Q: How does a binder grip a surface where small glycines and greasy side chains lie among charged groups? That is the problem at this site on TsaB, a tRNA threonylcarbamoyladenosine biosynthesis protein.

The target sequence is: MSVKILALDTATERCSVALLVGNTVYSRSEIAPRDHTKKVLPMVDEVLKEAGVTLQELDALAFGRGPGSFTGVRIGIGIAQGLAFGADLPMIGISTLAAMAQAAYRLQGLTHVASAIDARMEEVYWGRYVRQEDGSWQAAEAECVIAPALLAQTLTQDDLTQDEQIWATAGTGWDAYPALADLPLQLQTSEVLYPDAQDMAYLAQFELAQGNQVSVEQASPVYLRDTVAWKKLPGRE

The starting design, an 80-residue minibinder, is: NKAEDFEKWIEWWSEVIEEEDDEEDRKELVLAVVLVVYKVFKGVKLPEDVKEFVIRMLRENFGEDNEEVEKIIKDIEENQ

This is the structural model for those sequences.
Amino acid sequence: MSVKILALDTATERCSVALLVGNTVYSRSEIAPRDHTKKVLPMVDEVLKEAGVTLQELDALAFGRGPGSFTGVRIGIGIAQGLAFGADLPMIGISTLAAMAQAAYRLQGLTHVASAIDARMEEVYWGRYVRQEDGSWQAAEAECVIAPALLAQTLTQDDLTQDEQIWATAGTGWDAYPALADLPLQLQTSEVLYPDAQDMAYLAQFELAQGNQVSVEQASPVYLRDTVAWKKLPGRE
Amino acid sequence: NKAEDFEKWIEWWSEVIEEEDDEEDRKELVLAVVLVVYKVFKGVKLPEDVKEFVIRMLRENFGEDNEEVEKIIKDIEENQ
């Protein structure tokens, strides 16, 4: 039976929905700041209709869990939770930083990606990812929020001595903070600026296969800059 | 129990909306709740507490000037 995963993301400027059915992807995306709510649900209906799949037939509902815009992440999780309640679906949170890594592979075949999102206040959300032979991705370090000027201090000894590994740049942080180009890493540019739900649906299949889906009550964002506490739904399990 | 879970989801959203200080972001959150409720409860009778919550959130955040919102409120009030 083909795996069926719907993903949605509103964490950044791109509003996107994707439905993965086995190896086939149906997707919609649009740059839509402050208009995510009006766009997401019609996009869900469109990809489901195109695939001939009902919401109840899905195996999981994936969402962009951040990091990203505080309000945008909340909108996405809230919509995903409501849909998952309606269809009795487990949920899978996907990193926006990891999704951009998969996008860099999908568009340009890049396997070592340094994702940076402009986090405002002279900081970036930062994460590096390495594509594995099975098509999954491994984080090179824990995701963080950090000032560009301090980021070089986080590099490992292997980074400082591995002069041959080239890292693809992905995300809005690279243009926002030119100082990132001065990192002691070999860099190449990618076309990737924003995460996309189609890459989140791709990543979610690995999470589902590993049993990493969660109940709706357990779904939560990652806010790296943790100035606002997230309240989980009252206990169900 | 799906009905109990959805009521808890509504209560949780009420807290999230009340804690949001930015007026435009709060409107986005309210709209997200309303549109999900419509999708989940399409063609079925809304529980009264869900109906009351949605109408209150719409009126508190959008005002009577919004013709689209007032049409939504009218549709909800007639869902009996």
């Amino acid at each position: 039976m083909s795996v069926k995963i719907l993903a949605l993301d509103t964490a950044t400027e791109r509003c996107s929905v994707a439905l993965l059915v086995g190896n086939t992807v149906y997707s919609r995306s649009e740059i839509a700041p402050r208009d995510h709510t009006k766009k997401v649900l019609p996009m869900v209906d469109e990809v489901l209709k195109e695939a001939g799949v009902t919401l109840q037939e899905l195996d999981a509902l994936a969402f962009g869990r951040g990091p990203g815009s505080f309000t945008g992440v909340r909108i996405g999780i809230g919509i995903a939770q409501g849909l998952a309640f309606g269809a009795d679906l487990p949920m899978i949170g996907i990193s926006t930083l990891a999704a951009m890594a998969q996008a860099a592979y999908r568009l340009q075949g890049l396997t070592h990606v340094a994702s940076a999102i402009d986090a405002r206040m002279e900081e970036v959300y930062w994460g590096r990812y390495v594509r594995q032979e099975d098509g999954s991705w491994q984080a090179a370090e824990a995701e963080c929020v950090i000032a560009p000027a301090l980021l070089a201090q986080t590099l490992t000894q292997d980074d400082l001595t591995q002069d041959e590994q080239i890292w693809a740049t992905a995300g809005t942080g690279w243009d926002a903070y030119p100082a990132l180009a001065d990192l002691p890493l070999q860099l190449q540019t990618s076309e990737v600026l924003y995460p996309d739900a189609q890459d989140m649906a791709y990543l979610a299949q690995f999470e589902l296969a590993q049993g990493n889906q969660v109940s709706v009550e357990q779904a939560s964002p990652v806010y790296l800059r943790d100035t606002v506490a997230w309240k989980k739904l009252p206990g169900r399990e | 129990n799906k009905a109990e879970d959805f009521e808890k989801w509504i209560e949780w959203w009420s807290e999230v909306i009340e804690e949001e200080d930015d007026e435009e972001d709060r409107k986005e959150l309210v709209l997200a709740v309303v549109l999900v409720v419509y999708k989940v409860f399409k063609g079925v009778k809304l529980p009264e507490d869900v109906k009351e919550f949605v109408i209150r959130m719409l009126r508190e955040n959008f005002g009577e000037d919004n013709e689209e919102v007032e049409k939504i409120i009218k549709d909800i009030e007639e869902n009996q």

A: It has to cover the nonpolar patches while leaving nearby charges with partners or water. All structures and binding effects discussed here are computed, not measured.

Q: Binder V40, in helix 2, rests against target G86. What is the expected affinity change for V40→L?

A: None to speak of. Leucine meets the same glycine, while binder F6 loses contact with target F85. The extra carbon finds no new partner, and the starting design remains the current lead.

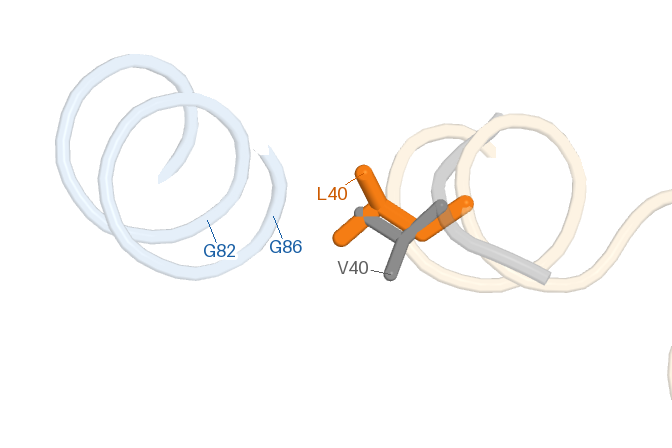
V40→L near target G82 and G86, with the old side chain gray, the new one orange and target residues blue. Dashes in these pictures mark polar contacts in a single prediction; the text counts only contacts that most of the models share.

Q: Binder W12, in helix 1, lies against target W230, K231 and L233 and hydrogen-bonds to the K231 backbone. Does W12→L weaken or strengthen the grip?

A: Neither, as modelled. Leucine only grazes target Q81. Gains elsewhere, including a salt bridge from binder K8 to target E217, may offset the missing ring.

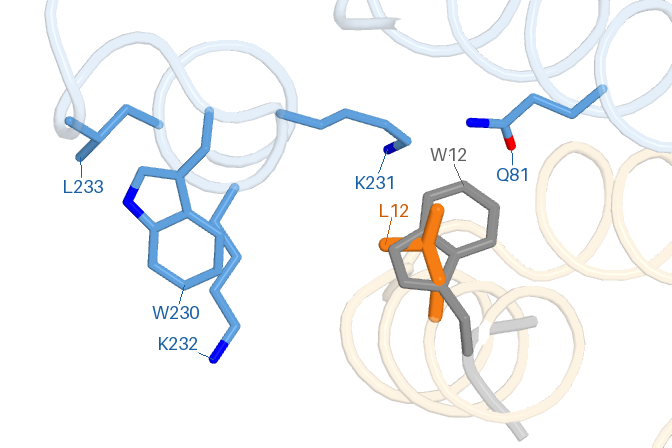
W12→L with target Q81, W230, K231 and L233.

Q: Binder E15, also in helix 1, just brushes target K231. Does E15→K improve recognition?

A: No, predicted recognition is unaffected. Lysine makes no lasting contact with the target, which probably explains why reversing the charge matters so little.

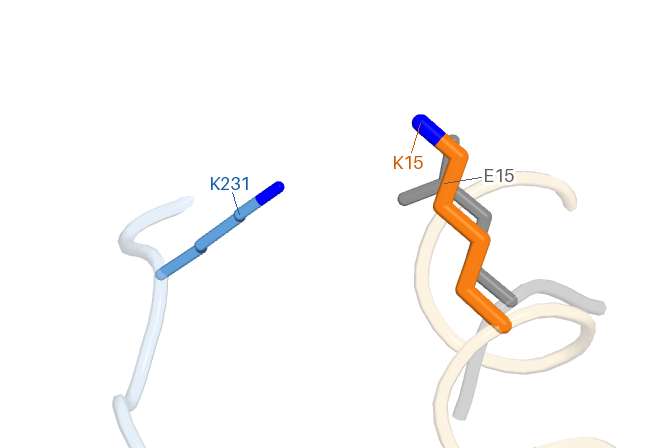
E15→K beside target K231.

Q: Binder L35, in helix 2, touches target T37. How does the L35→F candidate compare with the current lead?

A: It matches it closely in computed affinity. The ring reaches target K38 as well as T37, but binder W12 loses contact with target W230 and L233, so gains and losses may cancel.

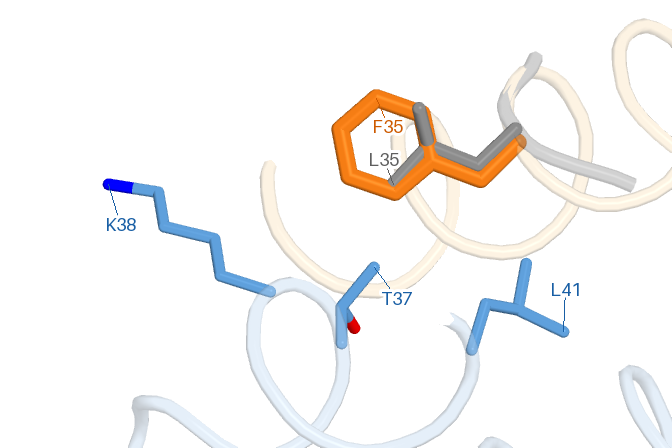
L35→F with target T37, K38 and L41.

Q: In helix 1, binder F6 leans on target F85. What should F6→Y do to affinity?

A: Very little, by prediction. Tyrosine holds no steady contact with the target, suggesting that this particular aromatic pairing contributes little.

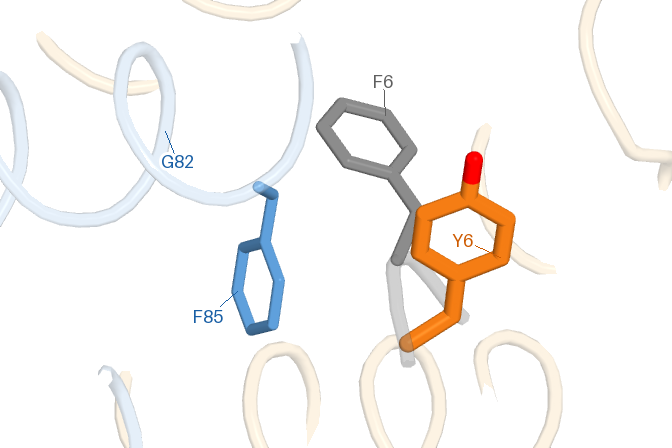
F6→Y near target G82 and F85.

Q: Its neighbor, binder D5, touches target F85 and forms a salt bridge with target R236, while sitting near target E217. Does D5→K loosen or tighten the grip?

A: It tightens the predicted grip, and this candidate becomes the current lead. Lysine lies against F85 and E217. Removing the repulsion between two acids plausibly outweighs giving up the bridge to R236.

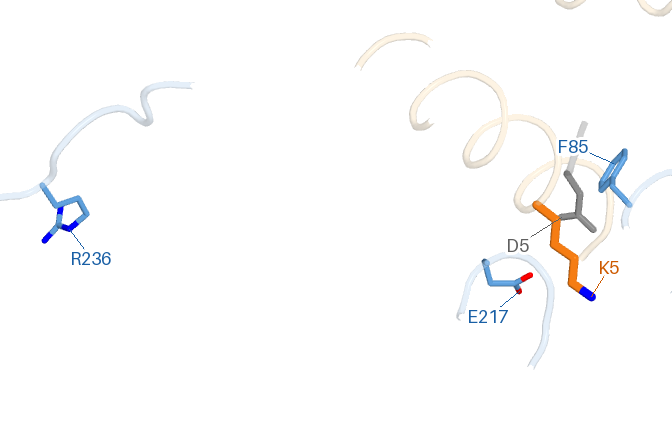
D5→K with target F85, E217 and R236.

Q: Back at binder L35, which touches target T37, does L35→M improve recognition?

A: No, modelled recognition stays about the same, so leucine is retained. Methionine keeps T37 and extends to target L41, but the cost of ordering a flexible chain may absorb that gain.

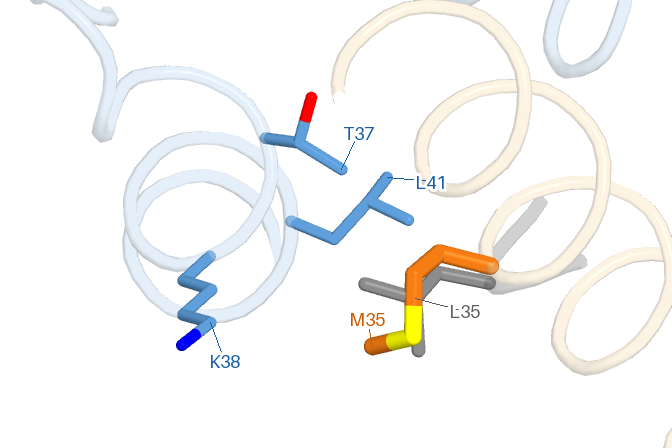
L35→M with target T37, K38 and L41.

Q: Binder E28, in helix 2, contacts target R34 and I75 and hydrogen-bonds to target T37. How does E28→K compare with the current lead?

A: They are level in predicted affinity. Lysine retains I75 and the bond from its own backbone to T37, although binder D25 loses its salt bridge to target R34. The surviving contacts need no acid, which may explain the tolerance.

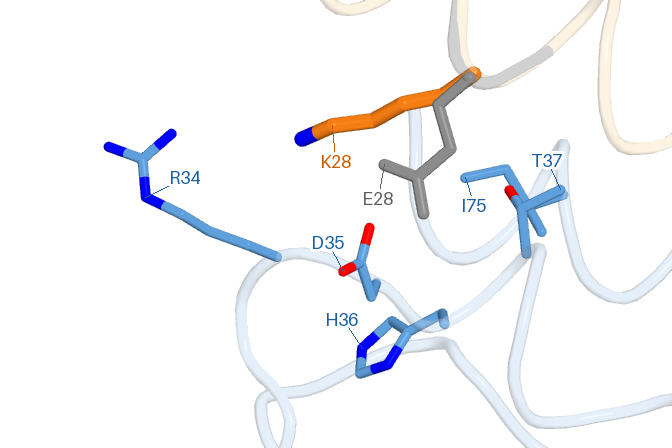
E28→K among target R34, D35, H36, T37 and I75.

Q: Further along helix 2, binder K39 pairs with the charge of target D45 and touches target L83. What affinity change is expected for K39→I?

A: A decrease. Isoleucine keeps L83 and adds target L41, but cannot form the salt bridge. Extra nonpolar contact seems a poor exchange for that charge pair.

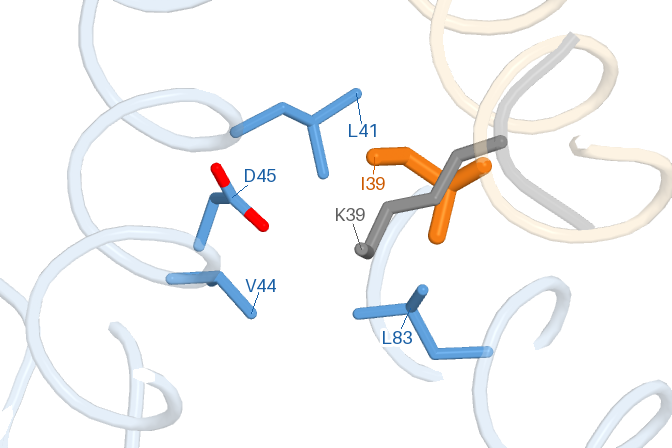
K39→I with target L41, V44, D45 and L83.

Q: Binder E20, in the loop after helix 1, forms a salt bridge with target R74 and a hydrogen bond with target T71. Does E20→Y weaken or strengthen the hold?

A: It weakens the modelled hold. Tyrosine touches and hydrogen-bonds to both residues, but it is neutral. The likely lesson is that R74 prefers a negative partner.

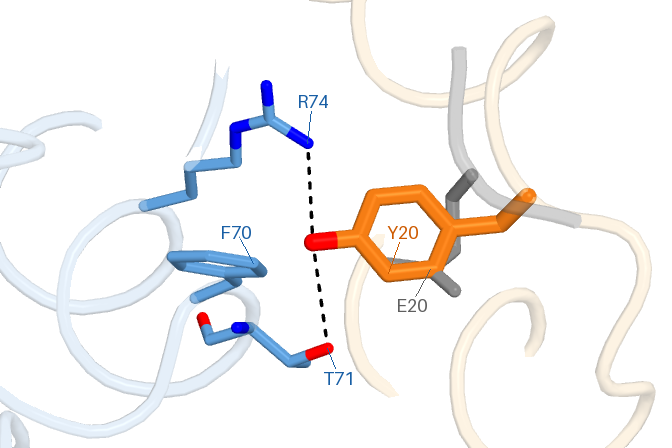
E20→Y with target F70, T71 and R74.

Q: Binder A32, midway along helix 2, contacts target I79. Does A32→M confer better recognition?

A: Yes, predicted recognition improves, and the change joins K5 in the current lead. Methionine spans target T37, I75 and G78, apparently filling space that alanine leaves open. Binder W13 also gains a hydrogen bond to target Q81, while binder E28 trades bonds to T37 for one to the target D35 backbone.

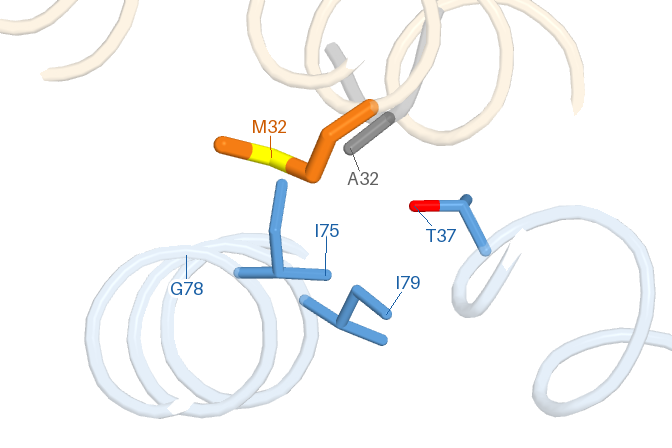
A32→M among target T37, I75, G78 and I79.

Q: Binder L35 now touches both target T37 and K38. How does L35→V measure up to the current lead?

A: It falls short in computed affinity. Valine reaches only T37, and binder W9 and V36 both lose target G82. A shorter side chain that branches near the backbone probably suits this helical position less well.

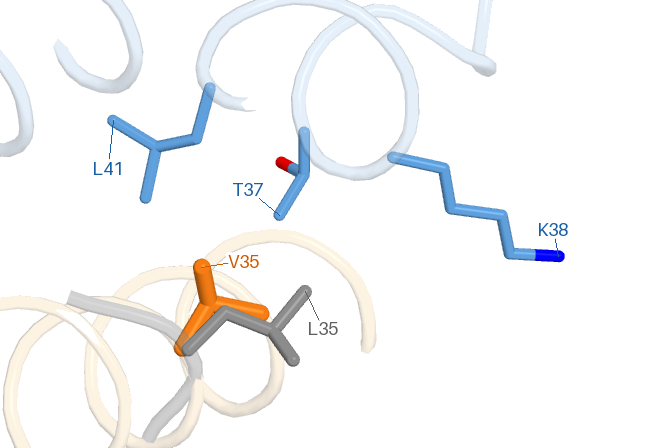
L35→V with target T37, K38 and L41.

Q: Binder W12 still lies against target W230 and L233. What is the expected effect of W12→D on affinity?

A: Hardly any, so tryptophan stays. Aspartate touches target P234 instead. Since leucine is also tolerated here, the ring's contacts with this target loop appear dispensable.

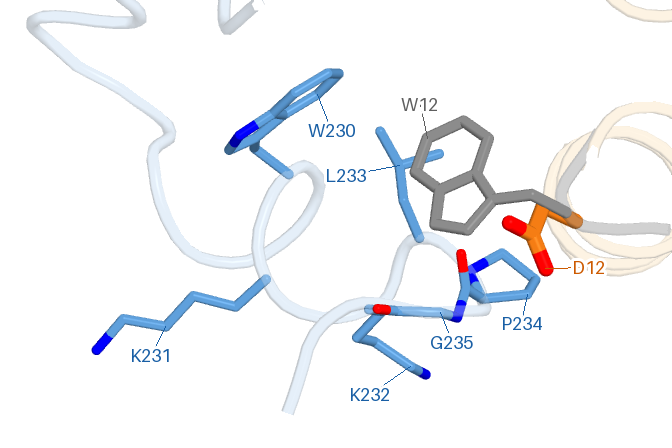
W12→D beside target W230, L233 and P234.

Q: Binder S14, in helix 1, has no stable contact with the target. Does S14→R weaken or strengthen the grip?

A: It weakens it, by prediction. Arginine finds no steady partner either. Some helix 2 contacts rearrange, but they offer no clear explanation.

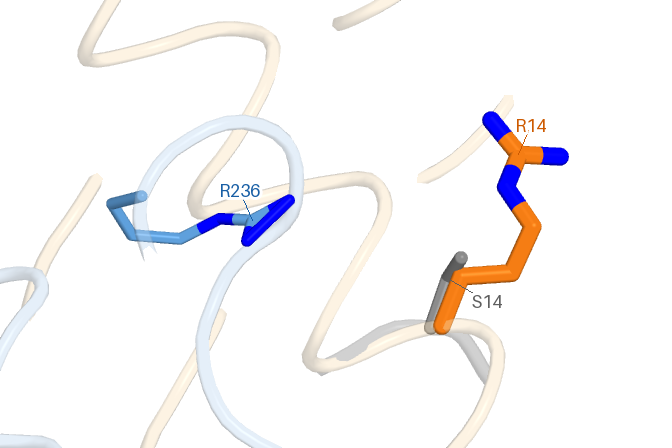
S14→R with target R236.

Q: Binder M32 sits against target T37, I75 and G78. Does M32→L improve recognition?

A: No, computed recognition worsens. Leucine contacts target T37, L41 and I79, and the binder shifts on the target. Methionine's long, unbranched chain may reach toward I75 and G78 in a way that neither leucine nor alanine can.

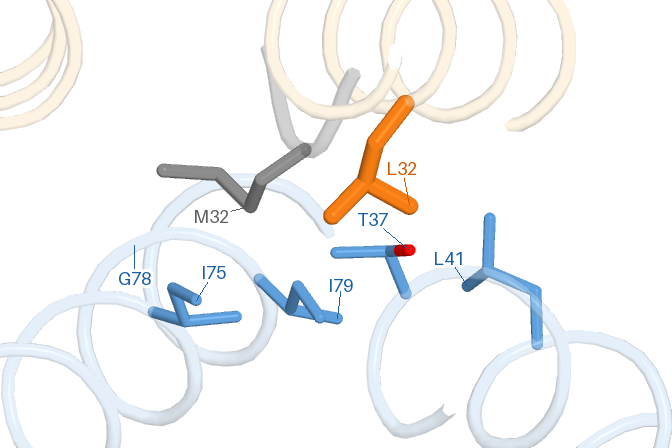
M32→L among target T37, L41, I75, G78 and I79.

Q: Returning to binder L35 and its contacts with target T37 and K38, how does L35→Q compare with the current lead?

A: Its predicted affinity is lower. Glutamine keeps both contacts, but binder E68, in helix 4, loses its salt bridge to K38. Given the results for phenylalanine and methionine in earlier leads, and for valine in this one, the position seems to favor a nonpolar side chain of at least leucine's size.

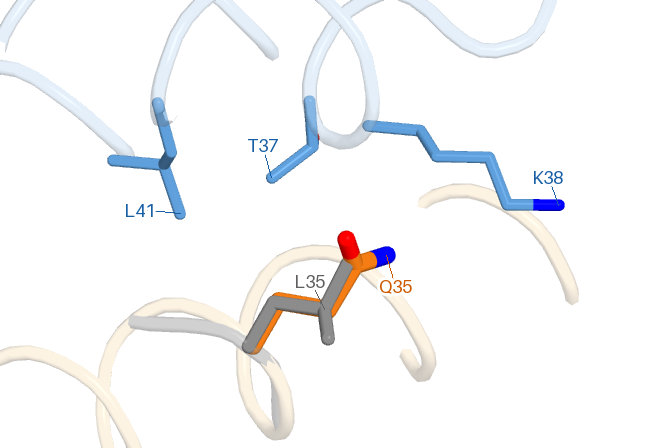
L35→Q with target T37, K38 and L41.

Q: One helical turn away, binder L31 only skims target T37 and K38. What affinity change is expected for L31→Y?

A: A large decrease. Tyrosine makes fuller contact with both, but binder L35 loses K38, binder E28 loses its bond to target D35, and binder W9 loses target G82. The bulky ring may wedge other parts of the interface out of place.

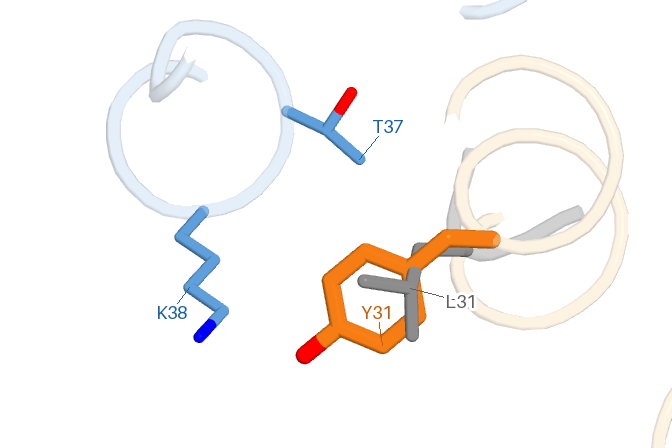
L31→Y beside target T37 and K38.

Q: At the start of helix 1, binder K2 touches target G86 and hydrogen-bonds to its backbone. Does K2→I loosen or tighten the hold?

A: It loosens the predicted hold. Isoleucine merely brushes target F85, and binder F6 and W9 lose contact with target F85 and G82, respectively. Lysine's hydrogen bond may help pin this end of the helix.

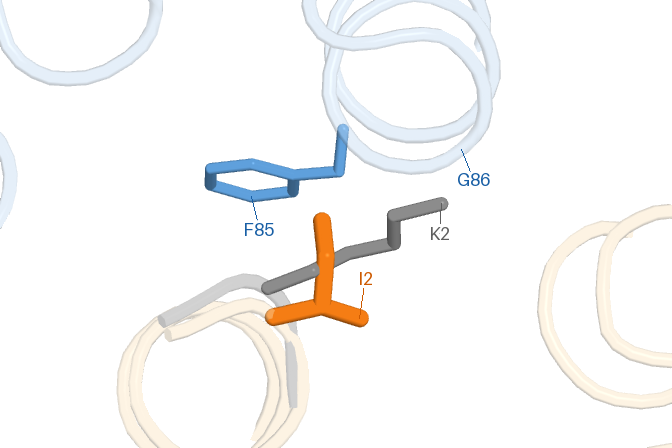
K2→I near target F85 and G86.

Q: Which candidate comes out best overall?

A: The one carrying D5→K/A32→M. Its predicted binding is far better than the starting design's, and its interface is modelled with confidence.

Its sequence is: NKAEKFEKWIEWWSEVIEEEDDEEDRKELVLMVVLVVYKVFKGVKLPEDVKEFVIRMLRENFGEDNEEVEKIIKDIEENQ

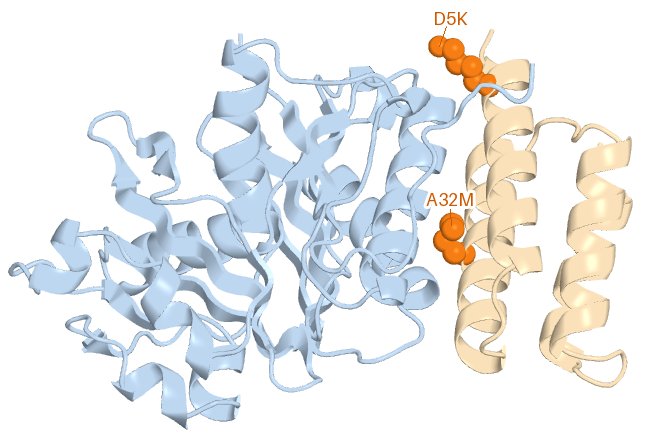
The whole complex, with the target pale blue, the binder pale orange and the D5→K/A32→M side chains as orange spheres.

Q: What, then, does this target want from a binder?

A: The predictions favor two helices covering the target's stretch from R74 to G86. Binder W9, W13, L29 and V36 supply much of that cover, though no change tests them directly. Binder position 32 does best with methionine reaching target I75 and G78, and position 35 with a sizeable nonpolar side chain against target T37 and K38.

Around that core, they favor matched polar groups on the binder: lysine at 5 near target E217, lysine at 39 for target D45, glutamate at 20 for target R74, and lysine at 2 for the target G86 backbone. Binder positions 6, 12, 15, 28 and 40 tolerate the changes tried.

They disfavor trading the polar anchors at binder positions 2, 20 and 39 for uncharged bulk, as well as arginine at 14, leucine at 32, valine or glutamine at 35 and, above all, tyrosine at 31.